# Editing a minibinder against an immunity protein 63 domain-containing protein

The target is an immunity protein 63 domain-containing protein from *Gimesia*.

Target sequence: MIDYENLAKICNEEFEPIKNKYGFEDFYPCGTKYTPKAFAKNETTGILFEYEMRENCISEFLYRLPEGDFEPTRKDGTRINSNEFYDILDLLSLRNSTESDSNNSTGFIDESLNKTINSYLEITLRHAEDILCGDFSVFAELKKIVIARAKKYGVQLRRT

Starting binder sequence: MKLRFTLKDGETFEVESDDIDRLLEVFEEFAKKNGISEEEFKQIRRFIRYADNHPEDAIIDITL

This is the structural model for those sequences.
Amino acid sequence: MIDYENLAKICNEEFEPIKNKYGFEDFYPCGTKYTPKAFAKNETTGILFEYEMRENCISEFLYRLPEGDFEPTRKDGTRINSNEFYDILDLLSLRNSTESDSNNSTGFIDESLNKTINSYLEITLRHAEDILCGDFSVFAELKKIVIARAKKYGVQLRRT
Amino acid sequence: MKLRFTLKDGETFEVESDDIDRLLEVFEEFAKKNGISEEEFKQIRRFIRYADNHPEDAIIDITL
Repeated sequence: MIDYENLAKICNEEFEPIKNKYGFEDFYPCGTKYTPKAFAKNETTGILFEYEMRENCISEFLYRLPEGDFEPTRKDGTRINSNEFYDILDLLSLRNSTESDSNNSTGFIDESLNKTINSYLEITLRHAEDILCGDFSVFAELKKIVIARAKKYGVQLRRT
Repeated sequence: MKLRFTLKDGETFEVESDDIDRLLEVFEEFAKKNGISEEEFKQIRRFIRYADNHPEDAIIDITL
């Protein structure tokens, strides 16, 4: 069973190259025992991993941080964030110039959590360097992808 | 968070909860009853989880 401390430990092990190259802090465990999460940030950018039990998959989200001080999720699992964030798999779909990477970019835990997280490292290093350095110009294209998907499936988000 | 479904005949159905697992459960039952494809179900579920990560109250309108 994946819990939030084990998730954070593995994220720290596998994402060591990101931490060293882009100045990210250690991933810390957050969420709940039913929705394990692990989050790390540098001055501009947050990386959140989330385990989804129903699909047995890990998702990676990239967050734009206001001024670098904001935490999108507290350690107790409460959400404090309304900032822009996007699923790295949408970035992959935008930037993948060949079909070789797209067939297995699902986040499904097939062999081990370590291997799944490491596959996210490869995607992140190949495609997300601008975002890791605080260049969020691509977020406009990611927003278009999310909006088009919402329209395709008849979904609207509204404020009350 | 509130889910609002608009059926093909125009009838609406709502459920409101702060428990995302309950909302996902309701959506799963709704999807089975209304013949939503597996791919459509997965993609709409992504939006339900996306909305749950926002601090502001949200209504998710799902039109079949």

All structures and outcomes described here come from computation, and none has been measured experimentally.

## D21T + E25A + E28R + D57K

Variant D21T + E25A + E28R + D57K is predicted to enhance affinity over the starting design. On the binder's first helix, R28 forms a salt bridge with target E55, whereas E28 pairs with target R54. A25 rests against R54, which E25 only grazes, and T21 gains slight contact nearby. In a binder loop, K57 adds a backbone hydrogen bond to target T160.

Removing acidic side chains may suit the surface around target E52 and E55, although no edit is tested alone. All four are carried forward.

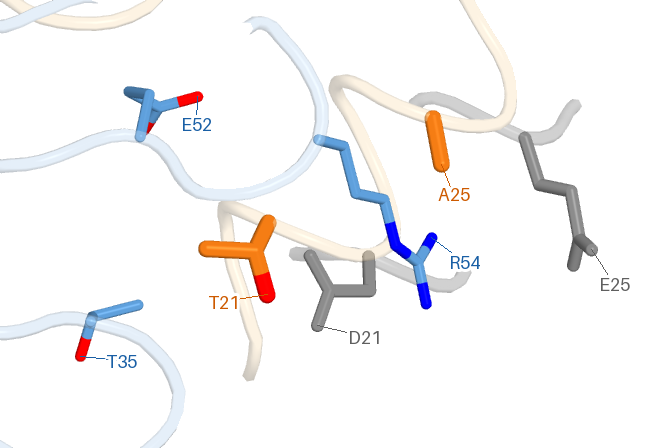
Binder edits D21T and E25A beside target T35, E52 and R54, with old side chains in gray, new ones in orange and target residues in blue. Throughout, dashed lines are the polar contacts of just the one model drawn; the text counts only contacts that most of the models share.

## Q43K + Y50F

With Q43K + Y50F in place, the binder is predicted to fall far below the best design so far. Before the edits, second-helix residue Q43 lies against target Y153, and Y50 against target F85, Y86 and V146. The variant cannot be placed reliably, so its contacts are unknown. Lysine may be repelled by target R149, or the tyrosine hydroxyl may matter. Neither edit is kept.

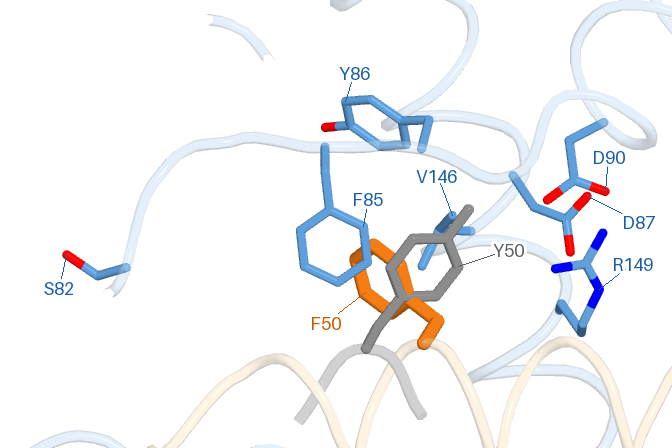
Binder edit Y50F with target F85, Y86, D87 and V146.

## A25D + E40K + N53Y + I59L

The A25D + E40K + N53Y + I59L variant is judged about equal to the best design so far in predicted binding. D25 adds a salt bridge to target R54, and K40 retains contact with target Y153. At the end of the second helix, Y53 trades a hydrogen bond to the target S82 backbone for one to target E50 and nestles among target L48, F61, R79 and F85. L59 preserves backbone pairing with target R158. The added contacts bring no clear benefit, and the edits are set aside.

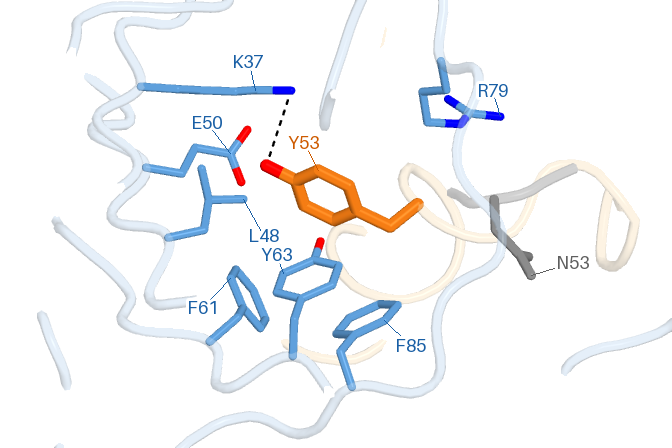
Binder edit N53Y among target L48, E50, F61, R79 and F85.

## R28W + R46T

The predicted outcome of R28W + R46T is a large loss in binding. Both edits remove an arginine paired with acidic residues: binder R28 with target E55, and binder R46, on the second helix, with target D87 and D90. No dependable complex emerges. Neither tryptophan nor threonine can form a salt bridge, which plausibly explains the loss, though their shares cannot be separated. The arginines stay.

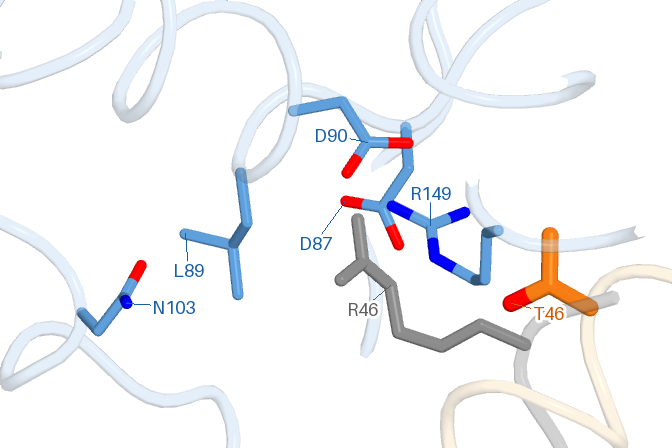
Binder edit R46T near target D87, L89, D90 and R149.

## E39D + Q43R

The binder with E39D + Q43R is expected to bind far more weakly than the best design so far. On the second helix, E39 only brushes target Y153, while Q43 sits against it. The new arrangement is too uncertain to interpret. As with Q43K, a positive charge near target R149 is a possible cause, but D39 may contribute. Both edits are dropped.

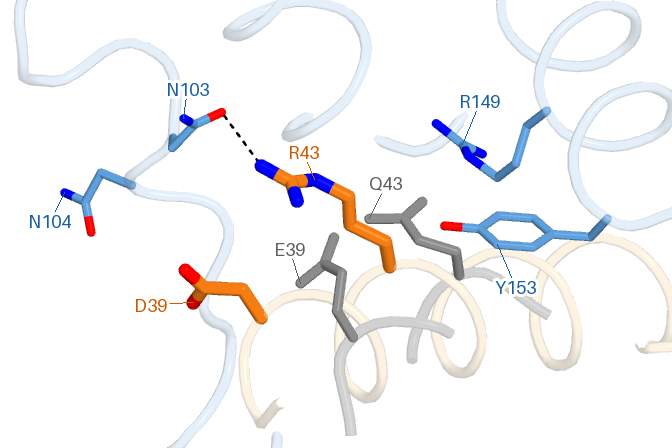
Binder edits Q43R and E39D with target N104, R149 and Y153.

## E39D + P55V

Variant E39D + P55V is predicted to lower affinity. D39 has no persistent partner. In the loop after the second helix, P55 touches target R79, whereas V55 reaches target L157 and R159 and hydrogen-bonds through its backbone to target N81. Meanwhile, binder Y50 loses target F85, and binder R49 approaches the similarly charged target R79. Removing proline's rigidity may let this region shift unfavorably. The variant is not kept.

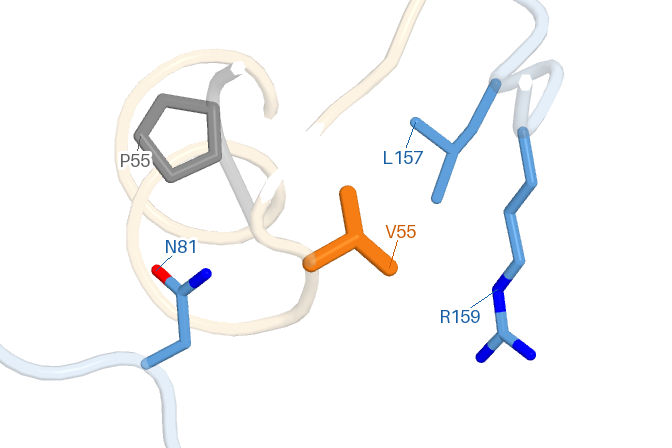
Binder edit P55V near target N81, L157 and R159, with the old binder superimposed on the new pose.

## R4K + E39Q + I44A + D61E

With R4K + E39Q + I44A + D61E in place, modelled binding falls well short of the best design so far, a large loss. Beforehand, binder I44 covers target Y153 and V155, and third-strand D61 pairs with the target Q156 backbone and forms a salt bridge with target R158. Binder R4 lies near that arginine, and E39 is peripheral.

The variant has no trustworthy placement. Alanine may leave a hydrophobic gap, and the longer glutamate may misalign the salt bridge. None of the edits is retained.

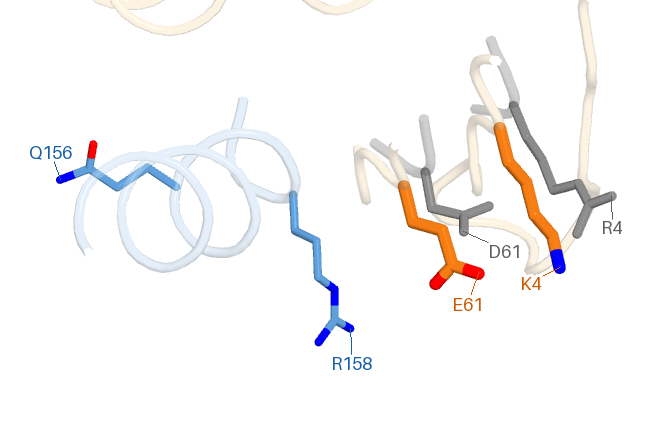
Binder edits D61E and R4K beside target Q156 and R158.

## R46Y + F47W

Compared with the best design so far, the R46Y + F47W variant is judged worse in predicted binding. Binder R46 pairs with target D87 and D90, and its neighbor F47 occupies a largely hydrophobic patch that includes target V146, A150, V155 and L157. The new contacts cannot be assigned with confidence. Tyrosine gives up the charge, and tryptophan may be too bulky for the patch. Both edits are discarded.

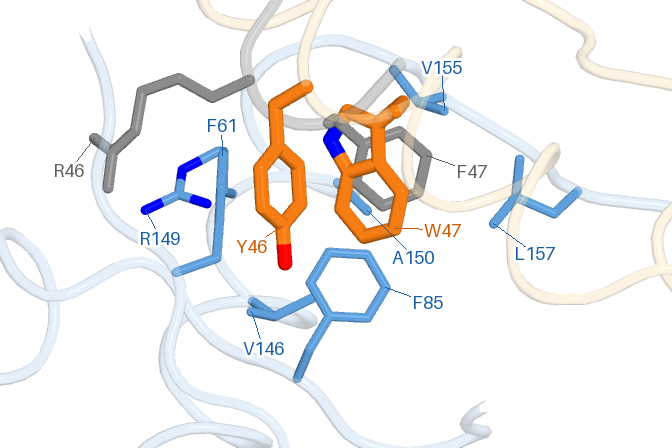
Binder edits F47W and R46Y with target V146, R149, A150, V155 and L157.

## F41I + R46Q

The computed outcome of F41I + R46Q is a large drop in binding. In the best design so far, second-helix F41 leans on target E55, and R46 bridges to target D87 and D90. Again, no reliable complex results. Neutral glutamine cannot replace arginine's charge, which fits the earlier losses involving binder position 46, although removing the F41 ring could also matter. Neither edit goes forward.

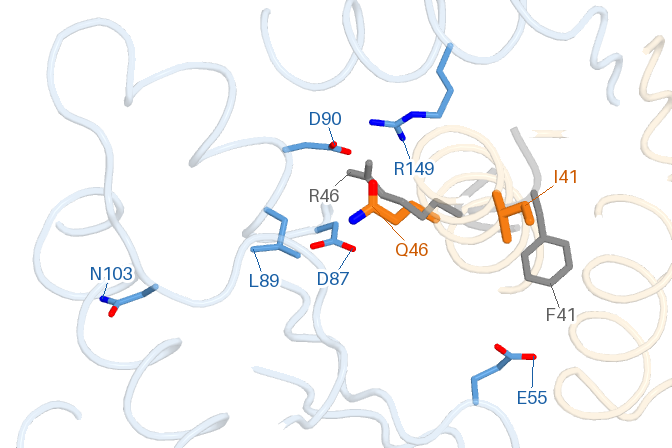
Binder edits R46Q and F41I with target E55, D87, D90 and R149.

## K42R + T63N

The binder with K42R + T63N is predicted to bind more strongly than the best design so far. On the second helix, R42 lies against target F108 just as lysine does. On the third strand, N63 keeps threonine's backbone pairing with target G154 and adds a side-chain hydrogen bond to that backbone, which may secure the strand's end. Elsewhere, binder I20 meets target T35, and binder N53 hydrogen-bonds to target K37 and E50. The edits are carried forward together, their separate contributions unknown.

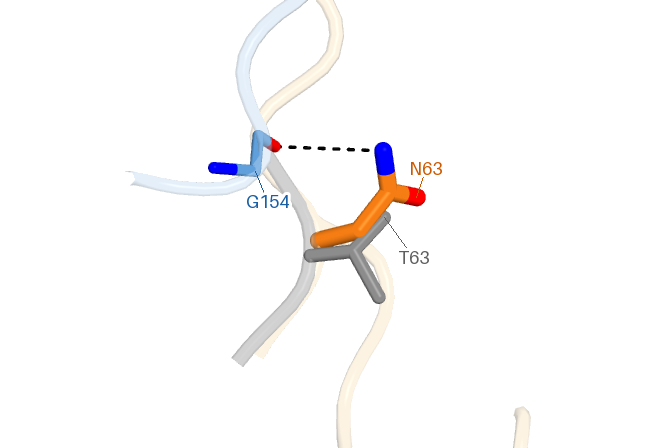
Binder edit T63N beside target G154.

## R45V + H54L

Variant R45V + H54L is predicted to enhance affinity. Second-helix R45 forms a salt bridge with target E52, whereas V45 contacts the ring of target F108. In the following loop, L54 gives up histidine's hydrogen bond to target R159, stays against target F85 and reaches target L157. Binder T21 now hydrogen-bonds to target E52.

Both edits put nonpolar side chains against nonpolar surface, and that burial may outweigh the lost polar contacts. Both are kept.

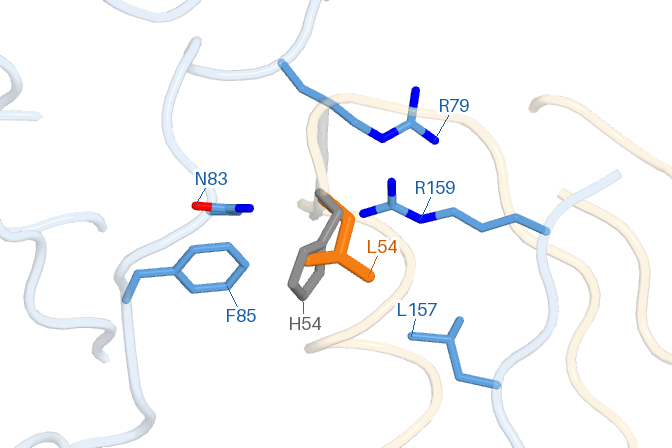
Binder edit H54L among target R79, F85, L157 and R159.

## E39R + Q43E

With E39R + Q43E in place, the binder roughly matches the best design so far in predicted affinity. Binder position 39 goes from faint contact with target T106 to no lasting contact. E43 stays on target Y153 and forms a salt bridge with target R149, but binder V45 and R46 lose target F108 and T106, respectively. These changes may offset each other. The edits are not adopted.

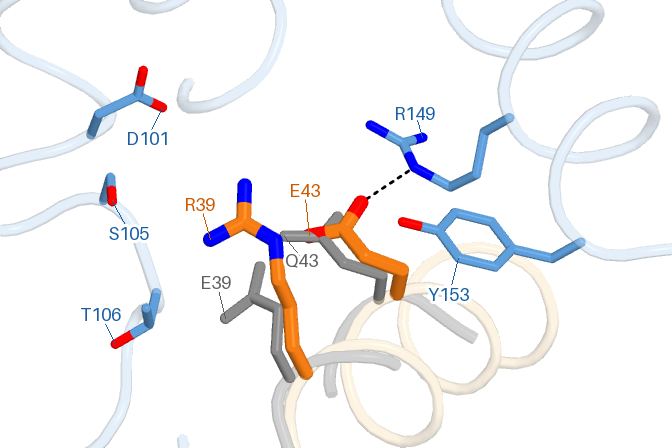
Binder edits Q43E and E39R with target T106, R149 and Y153.

## L54E + I59L

Set against the best design so far, the L54E + I59L variant is judged about equivalent in modelled binding. E54 retains leucine's contacts with target F85 and L157 and adds a salt bridge to target R159. L59 keeps its backbone pairing while its side chain moves from target T160 to R158. Binder F47, however, loses target V146 and L157. Binder position 54 appears to tolerate a charge with a partner nearby, but L54 and I59 remain.

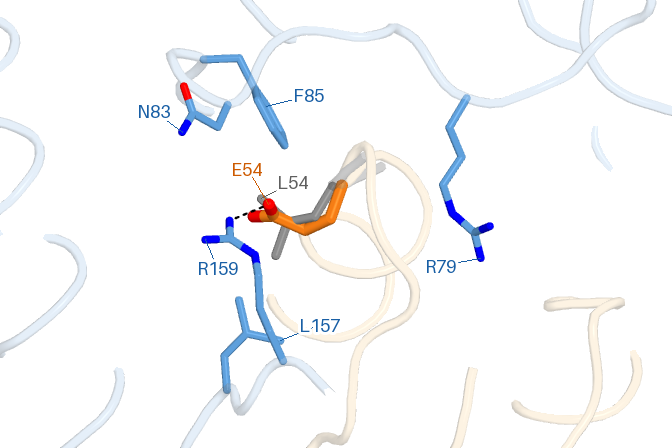
Binder edit L54E with target R79, F85, L157 and R159.

## R42L + K57F

The predicted outcome of R42L + K57F is essentially no change in binding. L42 keeps arginine's contact with target F108 but not with target T106. Binder K57 has no stable partner at this stage, and F57 only skims target R159 and T160. The hydrocarbon portion of binder residue 42 may be enough to cover target F108, while the new ring finds little to bury. Neither edit is kept.

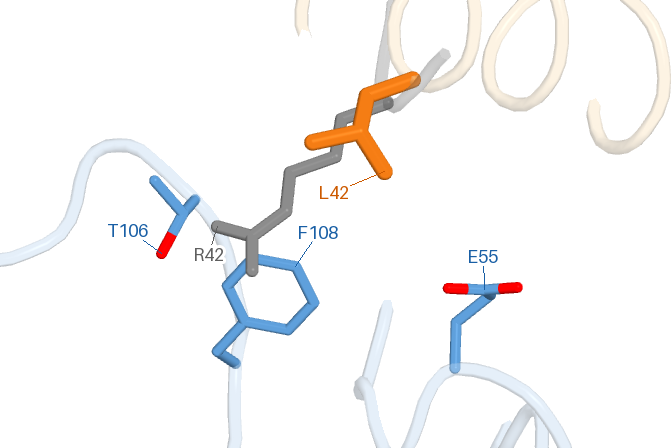
Binder edit R42L near target E55, T106 and F108.

## R42K + R49M

The binder with R42K + R49M is expected to bind more tightly than the best design so far. The restored K42 touches target T106 and F108, as arginine does. Further along the second helix, R49 hydrogen-bonds to target S59 and the target E50 backbone, whereas M49 fits against target E50, E52 and C57. Binder F41 also gains target F108.

Flexible, uncharged methionine may fill this space without the cost of stripping water from arginine, though the edit is not tested alone. Both edits are carried forward.

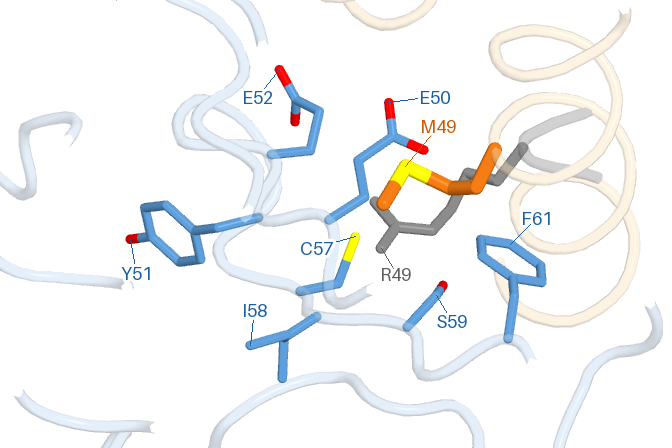
Binder edit R49M among target E50, E52, C57 and S59.

## I20V + A25I + R46K + A58L

Variant I20V + A25I + R46K + A58L is predicted to lower affinity sharply. The shorter V20 scarcely reaches target T35 and E52, where I20 sits closely. K46 keeps the salt bridge to target D87 but loses target D90, hydrogen-bonding instead to target S59 and Y120. I25 stays on target R54, and third-strand L58 gains closer contact with target L157 and R159.

Positive charge alone may be insufficient at binder position 46, although the looser first-helix contact is another candidate. The edits are rejected.

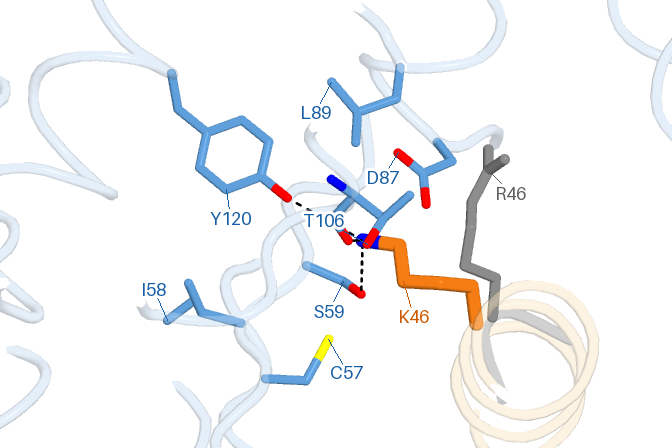
Binder edit R46K with target S59, D87, T106 and Y120.

## E40D + Q43E

With E40D + Q43E in place, the binder is predicted to underperform the best design so far by a wide margin. Both positions still touch target Y153, and E43 adds a salt bridge to target R149, so the local contacts do not explain the loss. Further away, binder L24, F41 and K42 lose target E55, F108 and T106, respectively, suggesting that the helices sit differently. Neither edit is retained.

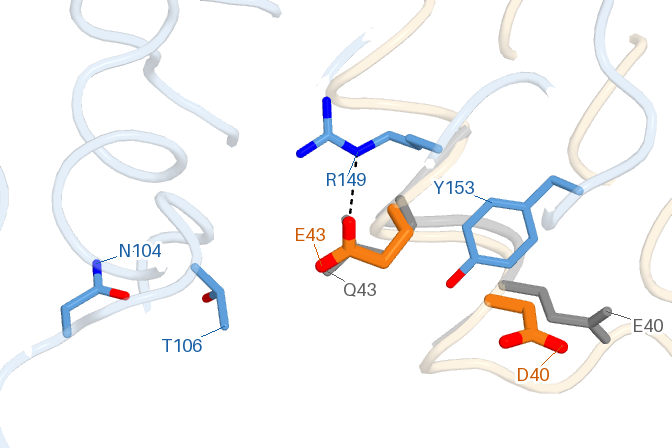
Binder edits Q43E and E40D near target T106, R149 and Y153.

## Q43E + N63S

The Q43E + N63S variant is judged worse than the best design so far in computed binding. Where Q43 rests on target Y153, E43 hydrogen-bonds to it and forms a salt bridge with target K152. S63 loses asparagine's hydrogen bonds to target G154, and binder L24, F41 and K42 lose the same contacts as in the previous variant. A released strand end, shifted helices or both may be responsible. The edits are not kept.

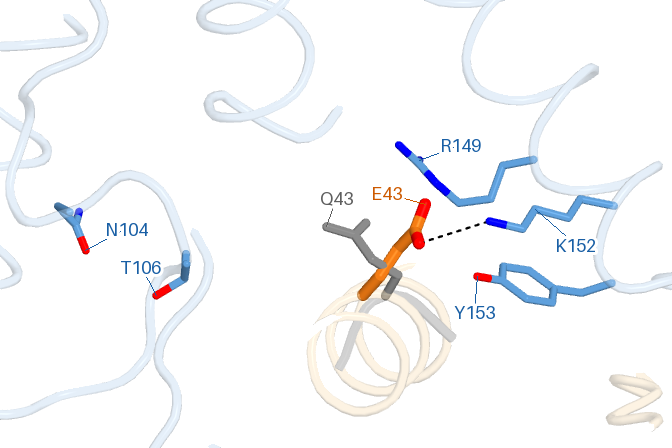
Binder edit Q43E with target R149, K152 and Y153.

## The final design

The best design overall is the one reached with R42K + R49M, and its predicted binding is far better than that of the start. It carries D21T + E25A + E28R + R45V + R49M + H54L + D57K + T63N, with position 42 back at lysine, and its interface is modelled with confidence.

Final binder sequence: MKLRFTLKDGETFEVESDDITRLLAVFREFAKKNGISEEEFKQIVRFIMYADNLPEKAIIDINL

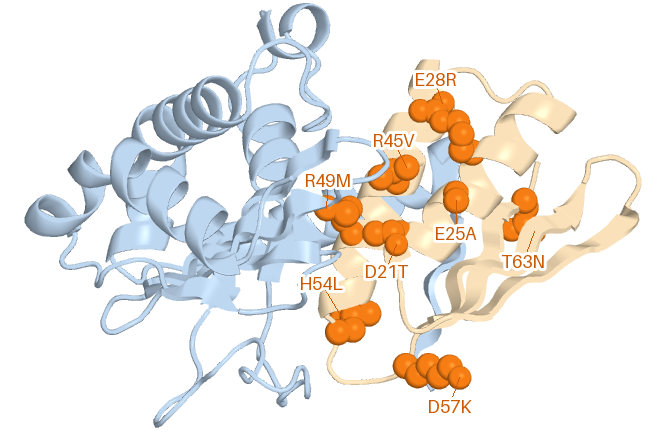
The final complex, with the target in pale blue, the binder in pale orange and side chains that differ from the start as orange spheres.

## What the predictions favor

Because the edits come in groups, preferences at single positions are inferences. On the binder's second helix, the predictions favor arginine at 46, facing target D87 and D90. Around it they favor nonpolar and aromatic side chains: F41 and V45 on target F108, I44 and F47 on target V155, M49 beside target C57, and Y50 on target F85. Binder position 42 is more permissive, with lysine, arginine and leucine all reaching target F108. In the following loop, leucine at 54 suits target F85 and L157, though glutamate appears tolerated.

The favored third strand pairs its backbone at binder positions 59, 61 and 63 with target R158, Q156 and G154, reinforced by the side chains of D61 and N63. On the first helix, the predictions favor I20 against target T35, small neutral residues at 21 and 25, and R28 opposite target E55.

The predictions argue against replacing binder R46, even with lysine, and against a positive charge at binder position 43, where glutamate also brings no gain over glutamine. Variants that shorten binder I20, E40, I44 or N63, enlarge F47 or remove P55 also fare worse. An added salt bridge or aromatic contact is not enough in itself, particularly when packing elsewhere is lost.